A miniprotein binder for a Brevundimonas DUF86 protein

The target is a DUF86 domain-containing protein from Brevundimonas, possibly a single domain of it.

Target sequence: MNPTDRADILRLEQISDLLDSFQRDFGGMTRAAFAASPLHQDAATHRLMHIGEKTNHLSDDLKARHPDIPWREMKGFRHIAAHAYERVSPDLVWTTMTGRLGPVRDMVTAELGRDAERAAQDRAGLDPER

Starting binder sequence: MLSKEELIIEQFNKLAKLYIELEEENPKAASELYWAIIAVADKKLESFEEWLNKYKDEIGKEKLEGLKEAYEILKDVLEDL

This is the structural model for those sequences.
């Protein structure tokens, strides 16, 4: 596996952990509770910033396999985290967290599955004797 | 009287509400609108204007006018460095 593929896999695993944290920490929360909680808004926004940074650093080859993901616009997640509360409402953060990350999760699942299949084939081809 | 910051937040709330309503009626247009709104937060206004032109005949007039009104206020306030 080349260094670029290894770097992508590490970033995908980090993105996966961030995505799982939304269900863990915000699952069962209502939109009204989120809108009333600056603490939860800050936590969600911070995680969106990190997702945006890590997806930006994925390789061009990986991004080309998923052209339906708006890679360029996802950089905007970073601006949500800075002083963007003055320009982006809690409703948009809520919408992002609850309804816009599905394609990213699907991409992560597909790419990690693709890597697992490649690793299994490599072991089968590299272990002809014992 | 709303401060500039409060006015910006108010207009993004209007955009978000209209986006949520559009999501049920036209998911493809709503998905592209979401990213156009995020781009406005980055002061990248071209994406929103392109969205308006692309979908002007595919969404309800009332919703289109609400989106245009909020956007025009944001455009004026955000470009007033």
């Amino acid at each position: 596996m080349n260094p670029t593929d290894r770097a992508d896999i590490l970033r995908l695993e980090q993105i996966s952990d961030l995505l799982d944290s939304f269900q863990r920490d915000f699952g069962g929360m209502t939109r009204a509770a989120f809108a009333a909680s600056p603490l939860h808004q800050d936590a969600a926004t911070h995680r969106l910033m990190h997702i945006g940074e890590k997806t930006n650093h994925l390789s061009d080859d990986l991004k080309a396999r998923h052209p339906d993901i708006p890679w360029r616009e996802m950089k905007g997640f970073r601006h949500i985290a800075a002083h963007a509360y003055e320009r982006v409402s809690p409703d948009l953060v809520w919408t992002t967290m609850t309804g816009r990350l599905g394609p990213v999760r699907d991409m992560v699942t597909a790419e990690l599955g693709r890597d697992a299949e490649r690793a299994a084939q490599d072991r089968a081809g590299l272990d002809p004797e014992r | 009287m709303l401060s500039k910051e409060e006015l910006i937040i108010e207009q993004f709330n209007k955009l978000a509400k209209l986006y949520i309503e559009l999501e049920e009626e036209n998911p493809k247009a709503a998905s592209e609108l979401y990213w156009a709104i995020i781009a406005v937060a980055d002061k990248k206004l071209e994406s929103f204007e392109e969205w308006l032109n692309k979908y002007k005949d595919e969404i309800g007039k009332e919703k289109l006018e609400g989106l245009k009104e909020a956007y025009e206020i944001l455009k004026d306030v955000l470009e007033d460095l």

All structures and effects described here are predicted by computation, and none has been measured in the laboratory.

The first design carries p.Ile8Val, and predicted affinity is essentially unchanged. Ile8, in the binder's first helix, rests against target Arg87. Valine, shorter by a carbon, keeps no steady contact, while binder Ile38 picks up target Leu92. The contact at position 8 appears dispensable, and the starting sequence remains the reference for comparison.

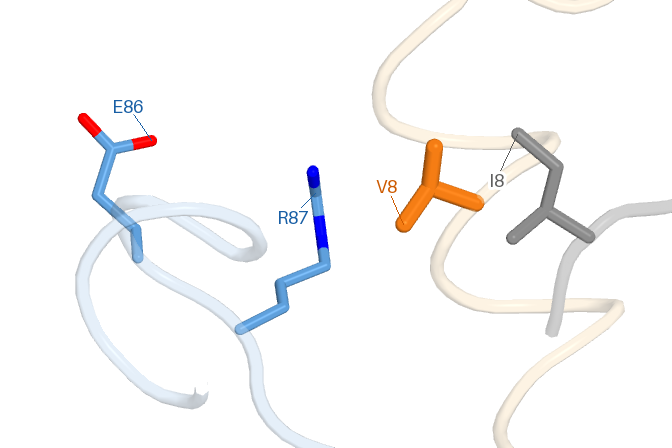
p.Ile8Val beside target Glu86 and Arg87, with the old side chain in gray, the new one in orange and target residues in blue. Here and below, any dashes link polar atoms that lie close in one sampled model; the text follows the consensus of the predictions, so the two can differ.

With p.Tyr34His/p.Lys43Arg, the design comes out ahead in the prediction. Tyr34, in the second helix, lies against target Thr95, Thr96 and Arg100 and hydrogen-bonds to Thr96. Histidine keeps these neighbors with a smaller polar ring and bonds to Thr95 instead. In the following loop, Arg43 grazes target Tyr85, where lysine had no stable partner. Binder Phe12 and Asn13 gain contacts with target Leu92 and Asp91, respectively, while binder Ala16 and Glu23 lose theirs. Neither replacement can be credited alone, and both enter the reference.

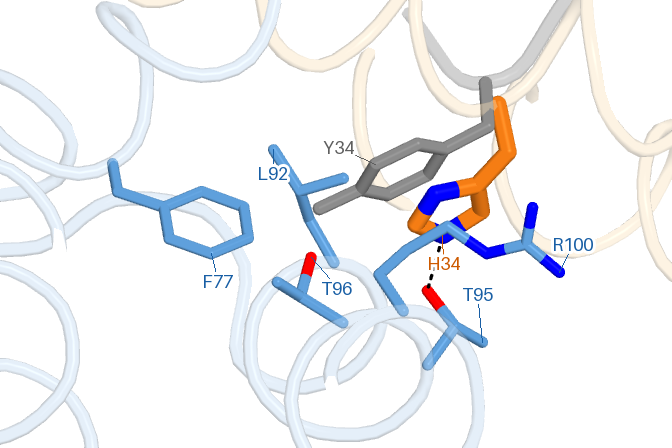
p.Tyr34His among target Phe77, Leu92, Thr95, Thr96 and Arg100.

Predicted affinity falls with p.Ile9Ala/p.Asn13Ile. In the reference's first helix, Ile9 touches target Ser89, and Asn13 hydrogen-bonds to Ser89 and the backbone of Asp91. Alanine shortens the first side chain, and isoleucine removes the amide of the second. Lost hydrogen bonds could account for the decline, but the variant has no reliable placement on the target in which to check this.

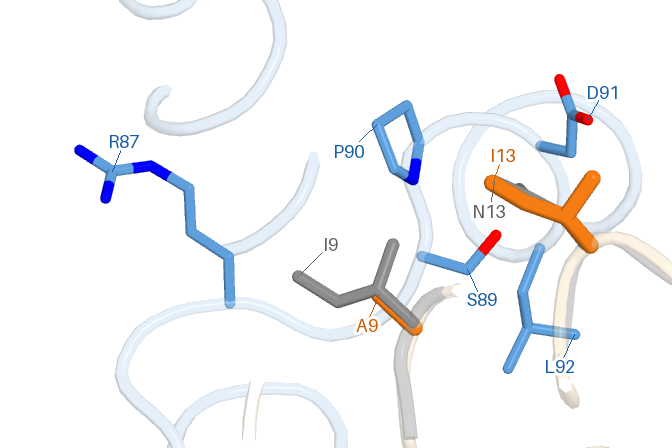
p.Ile9Ala/p.Asn13Ile laid onto the earlier design's pose, near target Arg87, Ser89 and Asp91.

The pair p.Glu5Gln/p.Leu81Met leaves the prediction about level. Glutamine removes a like-charge encounter between the binder's first helix and target Glu86, and hydrogen-bonds to that residue's backbone. At the binder's C-terminus, methionine gives up the contact of Leu81 with target Tyr85. The effects may cancel or may both be small, and neither replacement is kept.

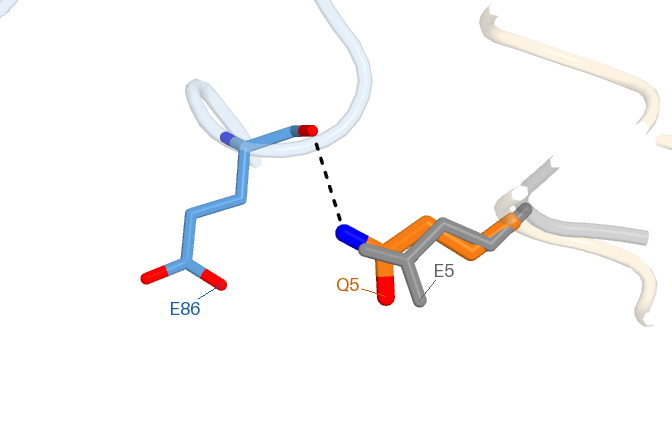
p.Glu5Gln next to target Glu86.

The design with p.Ile8Tyr/p.Trp35Tyr comes out behind in the prediction, and its binding mode is uncertain. Binder Ile8 now lies against target Tyr85, while Trp35, in the second helix, spreads across target Pro70, Glu73, Met74, Phe77 and Arg100. A smaller ring with a polar hydroxyl may cover this partly hydrophobic patch less well, although the added bulk at position 8 could also contribute.

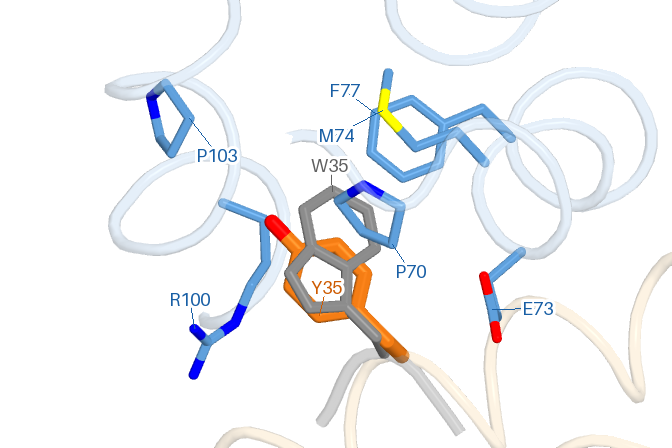
p.Trp35Tyr among target Pro70, Glu73, Met74, Phe77 and Arg100.

For p.Asn13Arg/p.Ile38Leu, predicted affinity falls, and no dependable complex emerges. Arginine puts a long, charged side chain in place of the compact amide that bonds to target Ser89 and Asp91. Binder Ile38, in the second helix, sits against target Gly76, Phe77 and Arg100, and leucine keeps its hydrophobicity but branches differently. Either change could spoil a close fit.

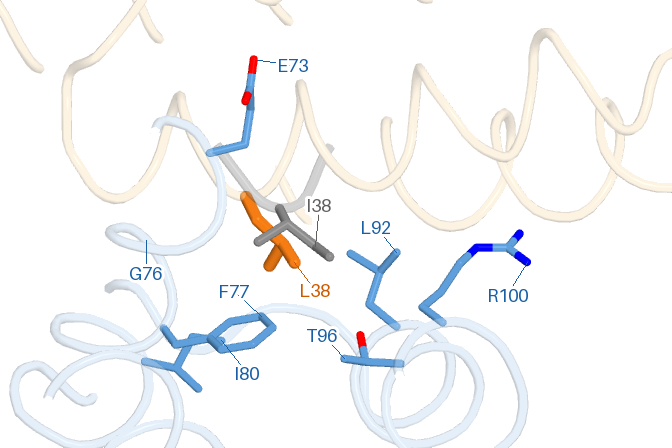
p.Ile38Leu near target Gly76, Phe77, Leu92 and Arg100.

The combination p.Ala41Leu/p.Asp42Met also finishes behind the reference in the prediction. Late in the second helix, Ala41 only brushes target His79 and Leu92, whereas Asp42 lies against Gly76 and hydrogen-bonds to His79. Methionine cannot reproduce the carboxylate's polar interactions, which is a plausible cost. The variant cannot be placed with confidence, so the effect of leucine stays unknown.

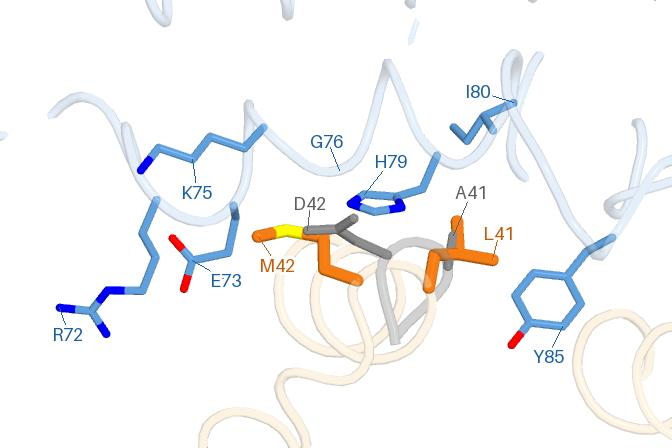
p.Ala41Leu/p.Asp42Met near target Lys75, Gly76, His79 and Ile80.

With p.Tyr19Asn/p.Ile38Lys, predicted affinity falls sharply. Tyr19, in the first helix, touches target Thr95 and hydrogen-bonds to Arg100, and asparagine has much less reach. Lysine brings a positive charge to the site against target Gly76 and Phe77, close to the likewise positive Arg100. Burying a charge there would be costly, though this remains an inference without a credible model of the complex.

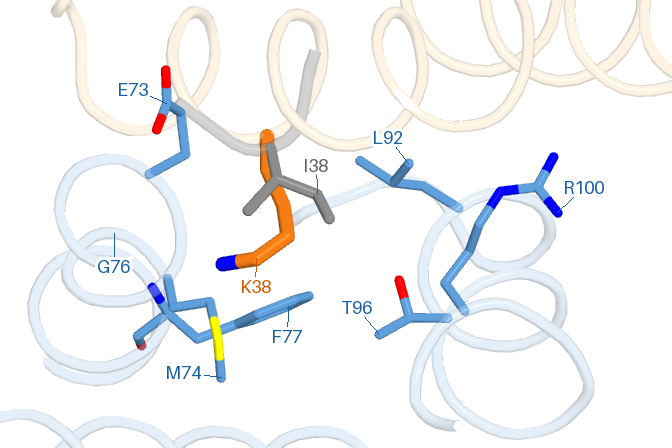
p.Ile38Lys facing target Gly76, Phe77, Leu92 and Arg100.

The single replacement p.Ala39Lys comes out behind in the prediction. Ala39, in the second helix, rests on target Glu73, so lysine might seem to offer a salt bridge. Instead, the binder no longer finds a well-defined position. The space may be too tight for a long side chain, or nearby target Arg72 may repel the added charge.

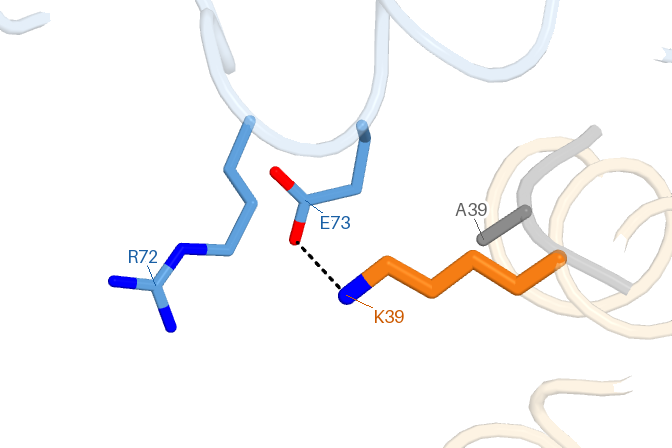
p.Ala39Lys beside target Arg72 and Glu73.

Predicted affinity rises with p.Ala41Phe. Where alanine hardly reached the target, the phenyl ring contacts Gly76, Ile80, His83, Val88 and Leu92. It appears to fill a largely hydrophobic hollow, helped by the room that the target's glycine leaves. Binder Glu23 regains its salt bridge to target Arg100, and binder Asn13 loses its hydrogen bonds. This isolated gain is carried into the reference.

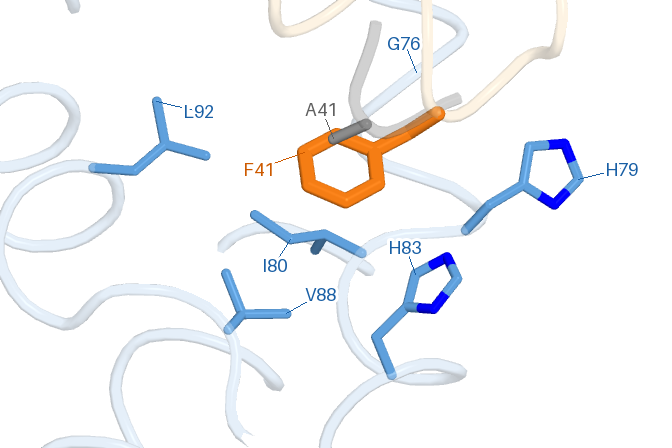
p.Ala41Phe among target Gly76, His79, Ile80, His83, Val88 and Leu92.

The design bearing p.Ile38Glu/p.Glu50Met drops far behind in the prediction, with no trustworthy binding mode. Glutamate puts a charge where binder Ile38 meets target Gly76, Phe77 and Leu92. Methionine removes the salt bridge from Glu50, in the third helix, to target Arg72. Charges of both signs at position 38 have now accompanied large losses, suggesting a need for a nonpolar side chain.

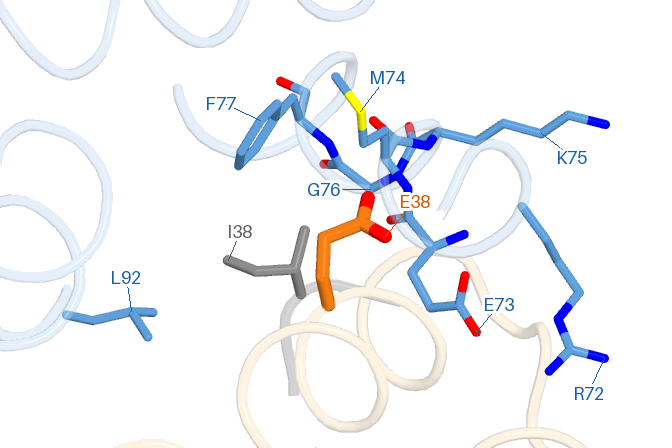
p.Ile38Glu laid onto the earlier design's pose, near target Gly76, Phe77 and Leu92.

With p.Tyr19Asn/p.Glu50Lys, predicted affinity holds roughly steady, and the reference stands. Asn19 gives up the tyrosine's packing against target Leu92 and Thr95 and only skims Arg100. Lys50 loses the bridge to target Arg72, but binder Glu46 takes it over. Tolerance at positions 19 and 50 points to position 38 as the likelier source of the two large losses, although those designs differ in other ways.

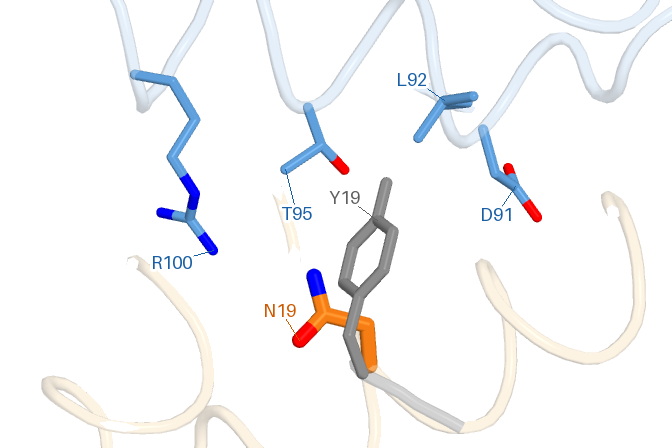
p.Tyr19Asn near target Asp91, Leu92, Thr95 and Arg100.

On its own, p.Asp42Ser lowers predicted affinity. In this reference, binder Asp42 lies against target Lys75, hydrogen-bonds to His79 and forms a salt bridge with Arg78. Short, neutral serine makes only glancing contact with Lys75, Gly76 and His79. This basic stretch of target helix seems to favor a carboxylate, and a new contact between binder Phe12 and target Val88 does not make up the difference.

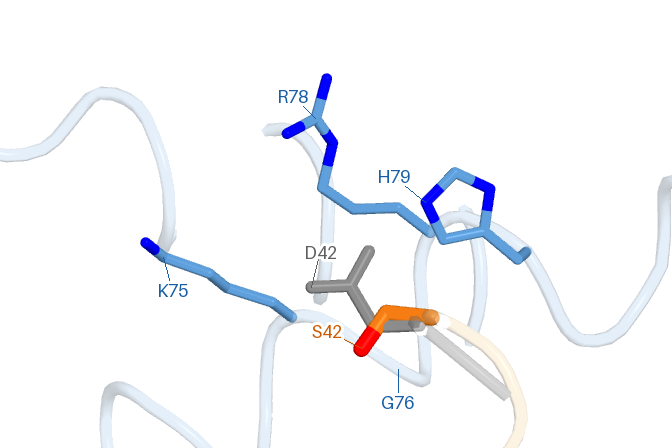
p.Asp42Ser facing target Lys75, Gly76, Arg78 and His79.

The replacement p.Glu23Pro makes little difference to the prediction and is not retained. Proline removes the salt bridge from the end of the binder's first helix to target Arg100, while binder Asn13 gains a hydrogen bond to the backbone of target Arg87. The bridge, which has come and gone between designs, probably contributes little.

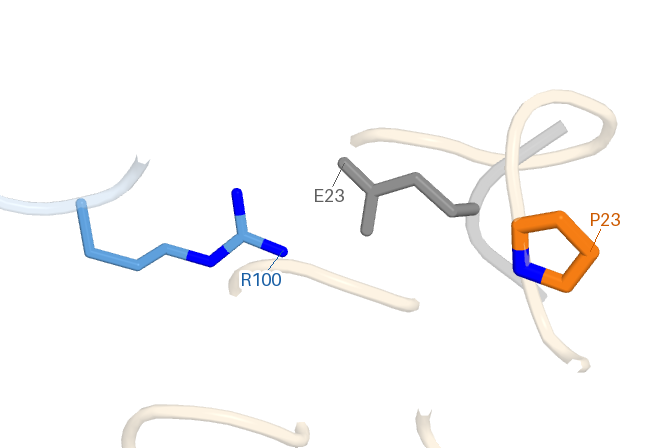
p.Glu23Pro beside target Arg100.

Predicted affinity falls steeply for p.Glu5Asn/p.Trp35Phe, and the binder's placement becomes unreliable. Binder Glu5 has only marginal contact with target Glu86, and glutamine was tolerated there. Suspicion therefore rests on the loss of Trp35, whose broad indole spans target Pro70, Met74, Phe77 and their neighbors. Both smaller aromatics have accompanied declines, though neither was tried alone.

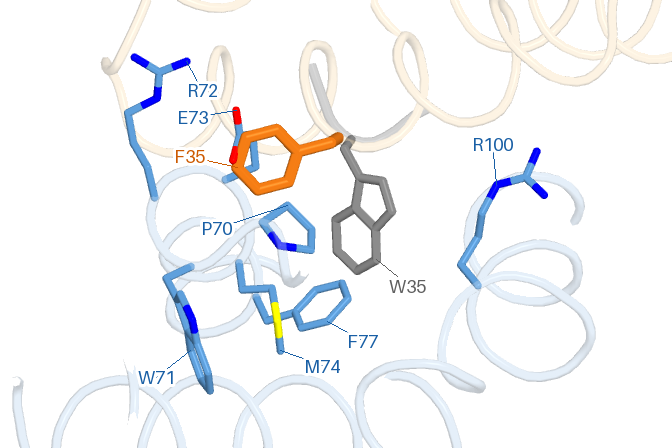
p.Trp35Phe laid onto the earlier design's pose, near target Pro70, Glu73, Met74, Phe77 and Arg100.

Made singly, p.Ile9Ala comes out ahead in the prediction and joins the reference. Binder Ile9 was touching target His83, whereas alanine settles against Arg87 and Val88. Binder Glu6 gains a salt bridge to Arg87 and Phe12 meets target Tyr85, though some contacts elsewhere lapse. The small side chain may let the first helix approach this target loop more closely. The earlier decline with p.Ile9Ala/p.Asn13Ile may thus stem from position 13, but that design also lacked Phe41.

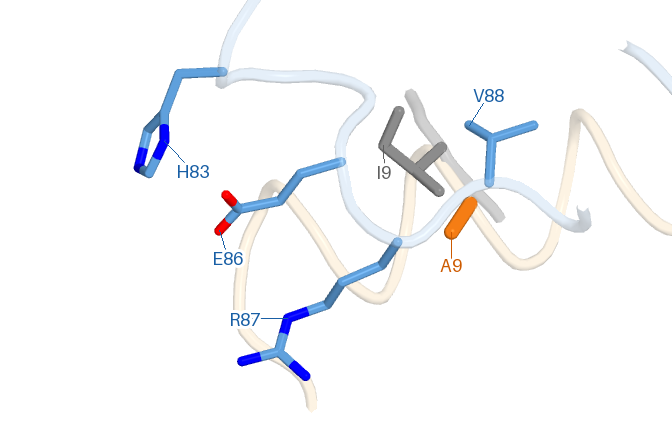
p.Ile9Ala near target His83, Glu86, Arg87 and Val88.

The pair p.Ala9Val/p.Asn13Leu ends far behind in the prediction and yields no convincing complex. Valine restores a branched side chain beside target Arg87 and Val88, and leucine cannot make the hydrogen bond from binder Asn13 to the backbone of target Ser89. Crowding and lost polarity are both plausible causes. Every design replacing Asn13 has fared worse, always in company with another change.

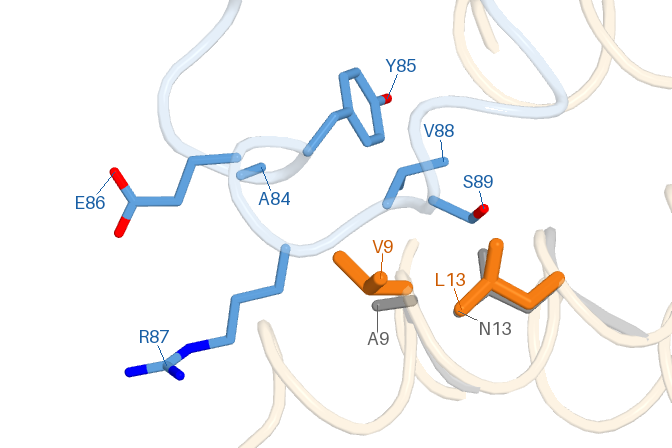
p.Ala9Val/p.Asn13Leu laid onto the earlier design's pose, along target Arg87, Val88 and Ser89.

With p.Asp42Asn, predicted affinity falls markedly. Asparagine preserves the packing against target Lys75 and His79 and the hydrogen bond to His79. Elsewhere, the backbone of binder Phe41 loses a hydrogen bond to target Tyr85, and binder Asn13 gains one to Ser89. These contacts do not explain so large a drop. Loss of negative charge beside a basic surface is the likeliest reason, and it also fits the serine and methionine results.

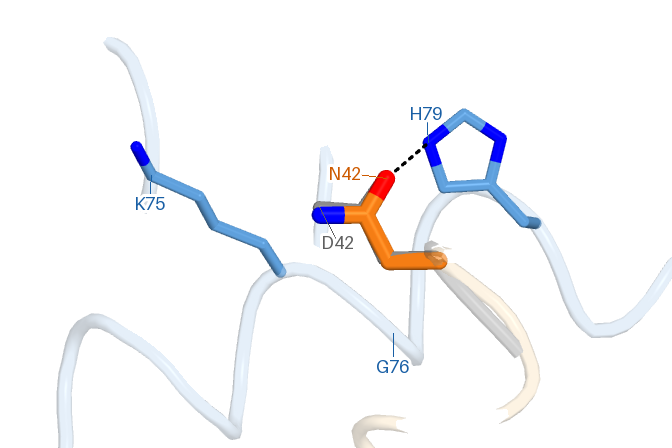
p.Asp42Asn beside target Lys75, Gly76 and His79.

The design with p.Tyr19Glu/p.Lys44Asp moves ahead in the prediction, and both replacements are kept. Glu19 trades the tyrosine's contact with target Thr95 for a salt bridge to Arg100. In the loop after the second helix, Asp44 pairs with target Arg72, where lysine had no steady partner. Binder Ala16, Lys17 and Ile20 now engage target Asp91, while Glu6 releases target Arg87 and Phe12 leaves Leu92. Better charge complementarity is a reasonable explanation, but the two contributions cannot be separated.

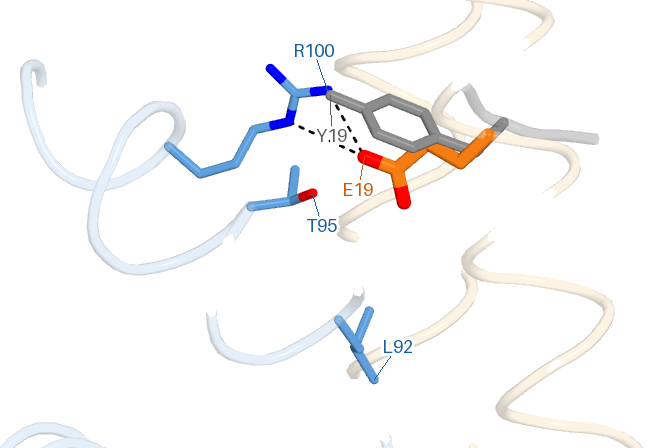
p.Tyr19Glu near target Leu92, Thr95 and Arg100.

This design is the best overall. It carries p.Ile9Ala/p.Tyr19Glu/p.Tyr34His/p.Ala41Phe/p.Lys43Arg/p.Lys44Asp, comes out far ahead of the start in the prediction, and has a confidently modelled interface.

Final binder sequence: MLSKEELIAEQFNKLAKLEIELEEENPKAASELHWAIIAVFDRDLESFEEWLNKYKDEIGKEKLEGLKEAYEILKDVLEDL

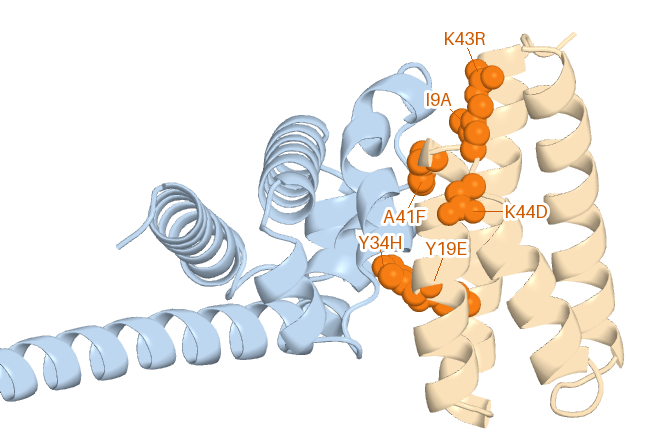
The whole final complex, with the target in pale blue, the binder in pale orange and side chains that differ from the start as orange spheres.

Against this target, the predictions favor a hydrophobic center supplied by the binder's second helix. It consists of tryptophan at 35 over target Pro70, Met74 and Phe77, isoleucine at 38 against Gly76, Phe77 and Leu92, and phenylalanine at 41 reaching Ile80 and Leu92. The evidence is direct for Phe41 and comes from paired replacements for the other two. Histidine at 34 suits the neighboring target Thr95 and Thr96.

Around this center, the predictions favor acidic side chains facing the target's basic residues. Binder Asp42, beside target Lys75, Arg78 and His79, has the clearest support, while Glu19 and Asp44, tested together, pair with target Arg100 and Arg72. Alanine is preferred at binder positions 9 and 39, and asparagine at 13 near target Ser89. Binder Glu23 and Glu50 appear replaceable. The changes to avoid are a charge at 38, a smaller ring at 35, lysine at 39, a neutral residue at 42 and, less certainly, a larger or nonpolar residue at 13.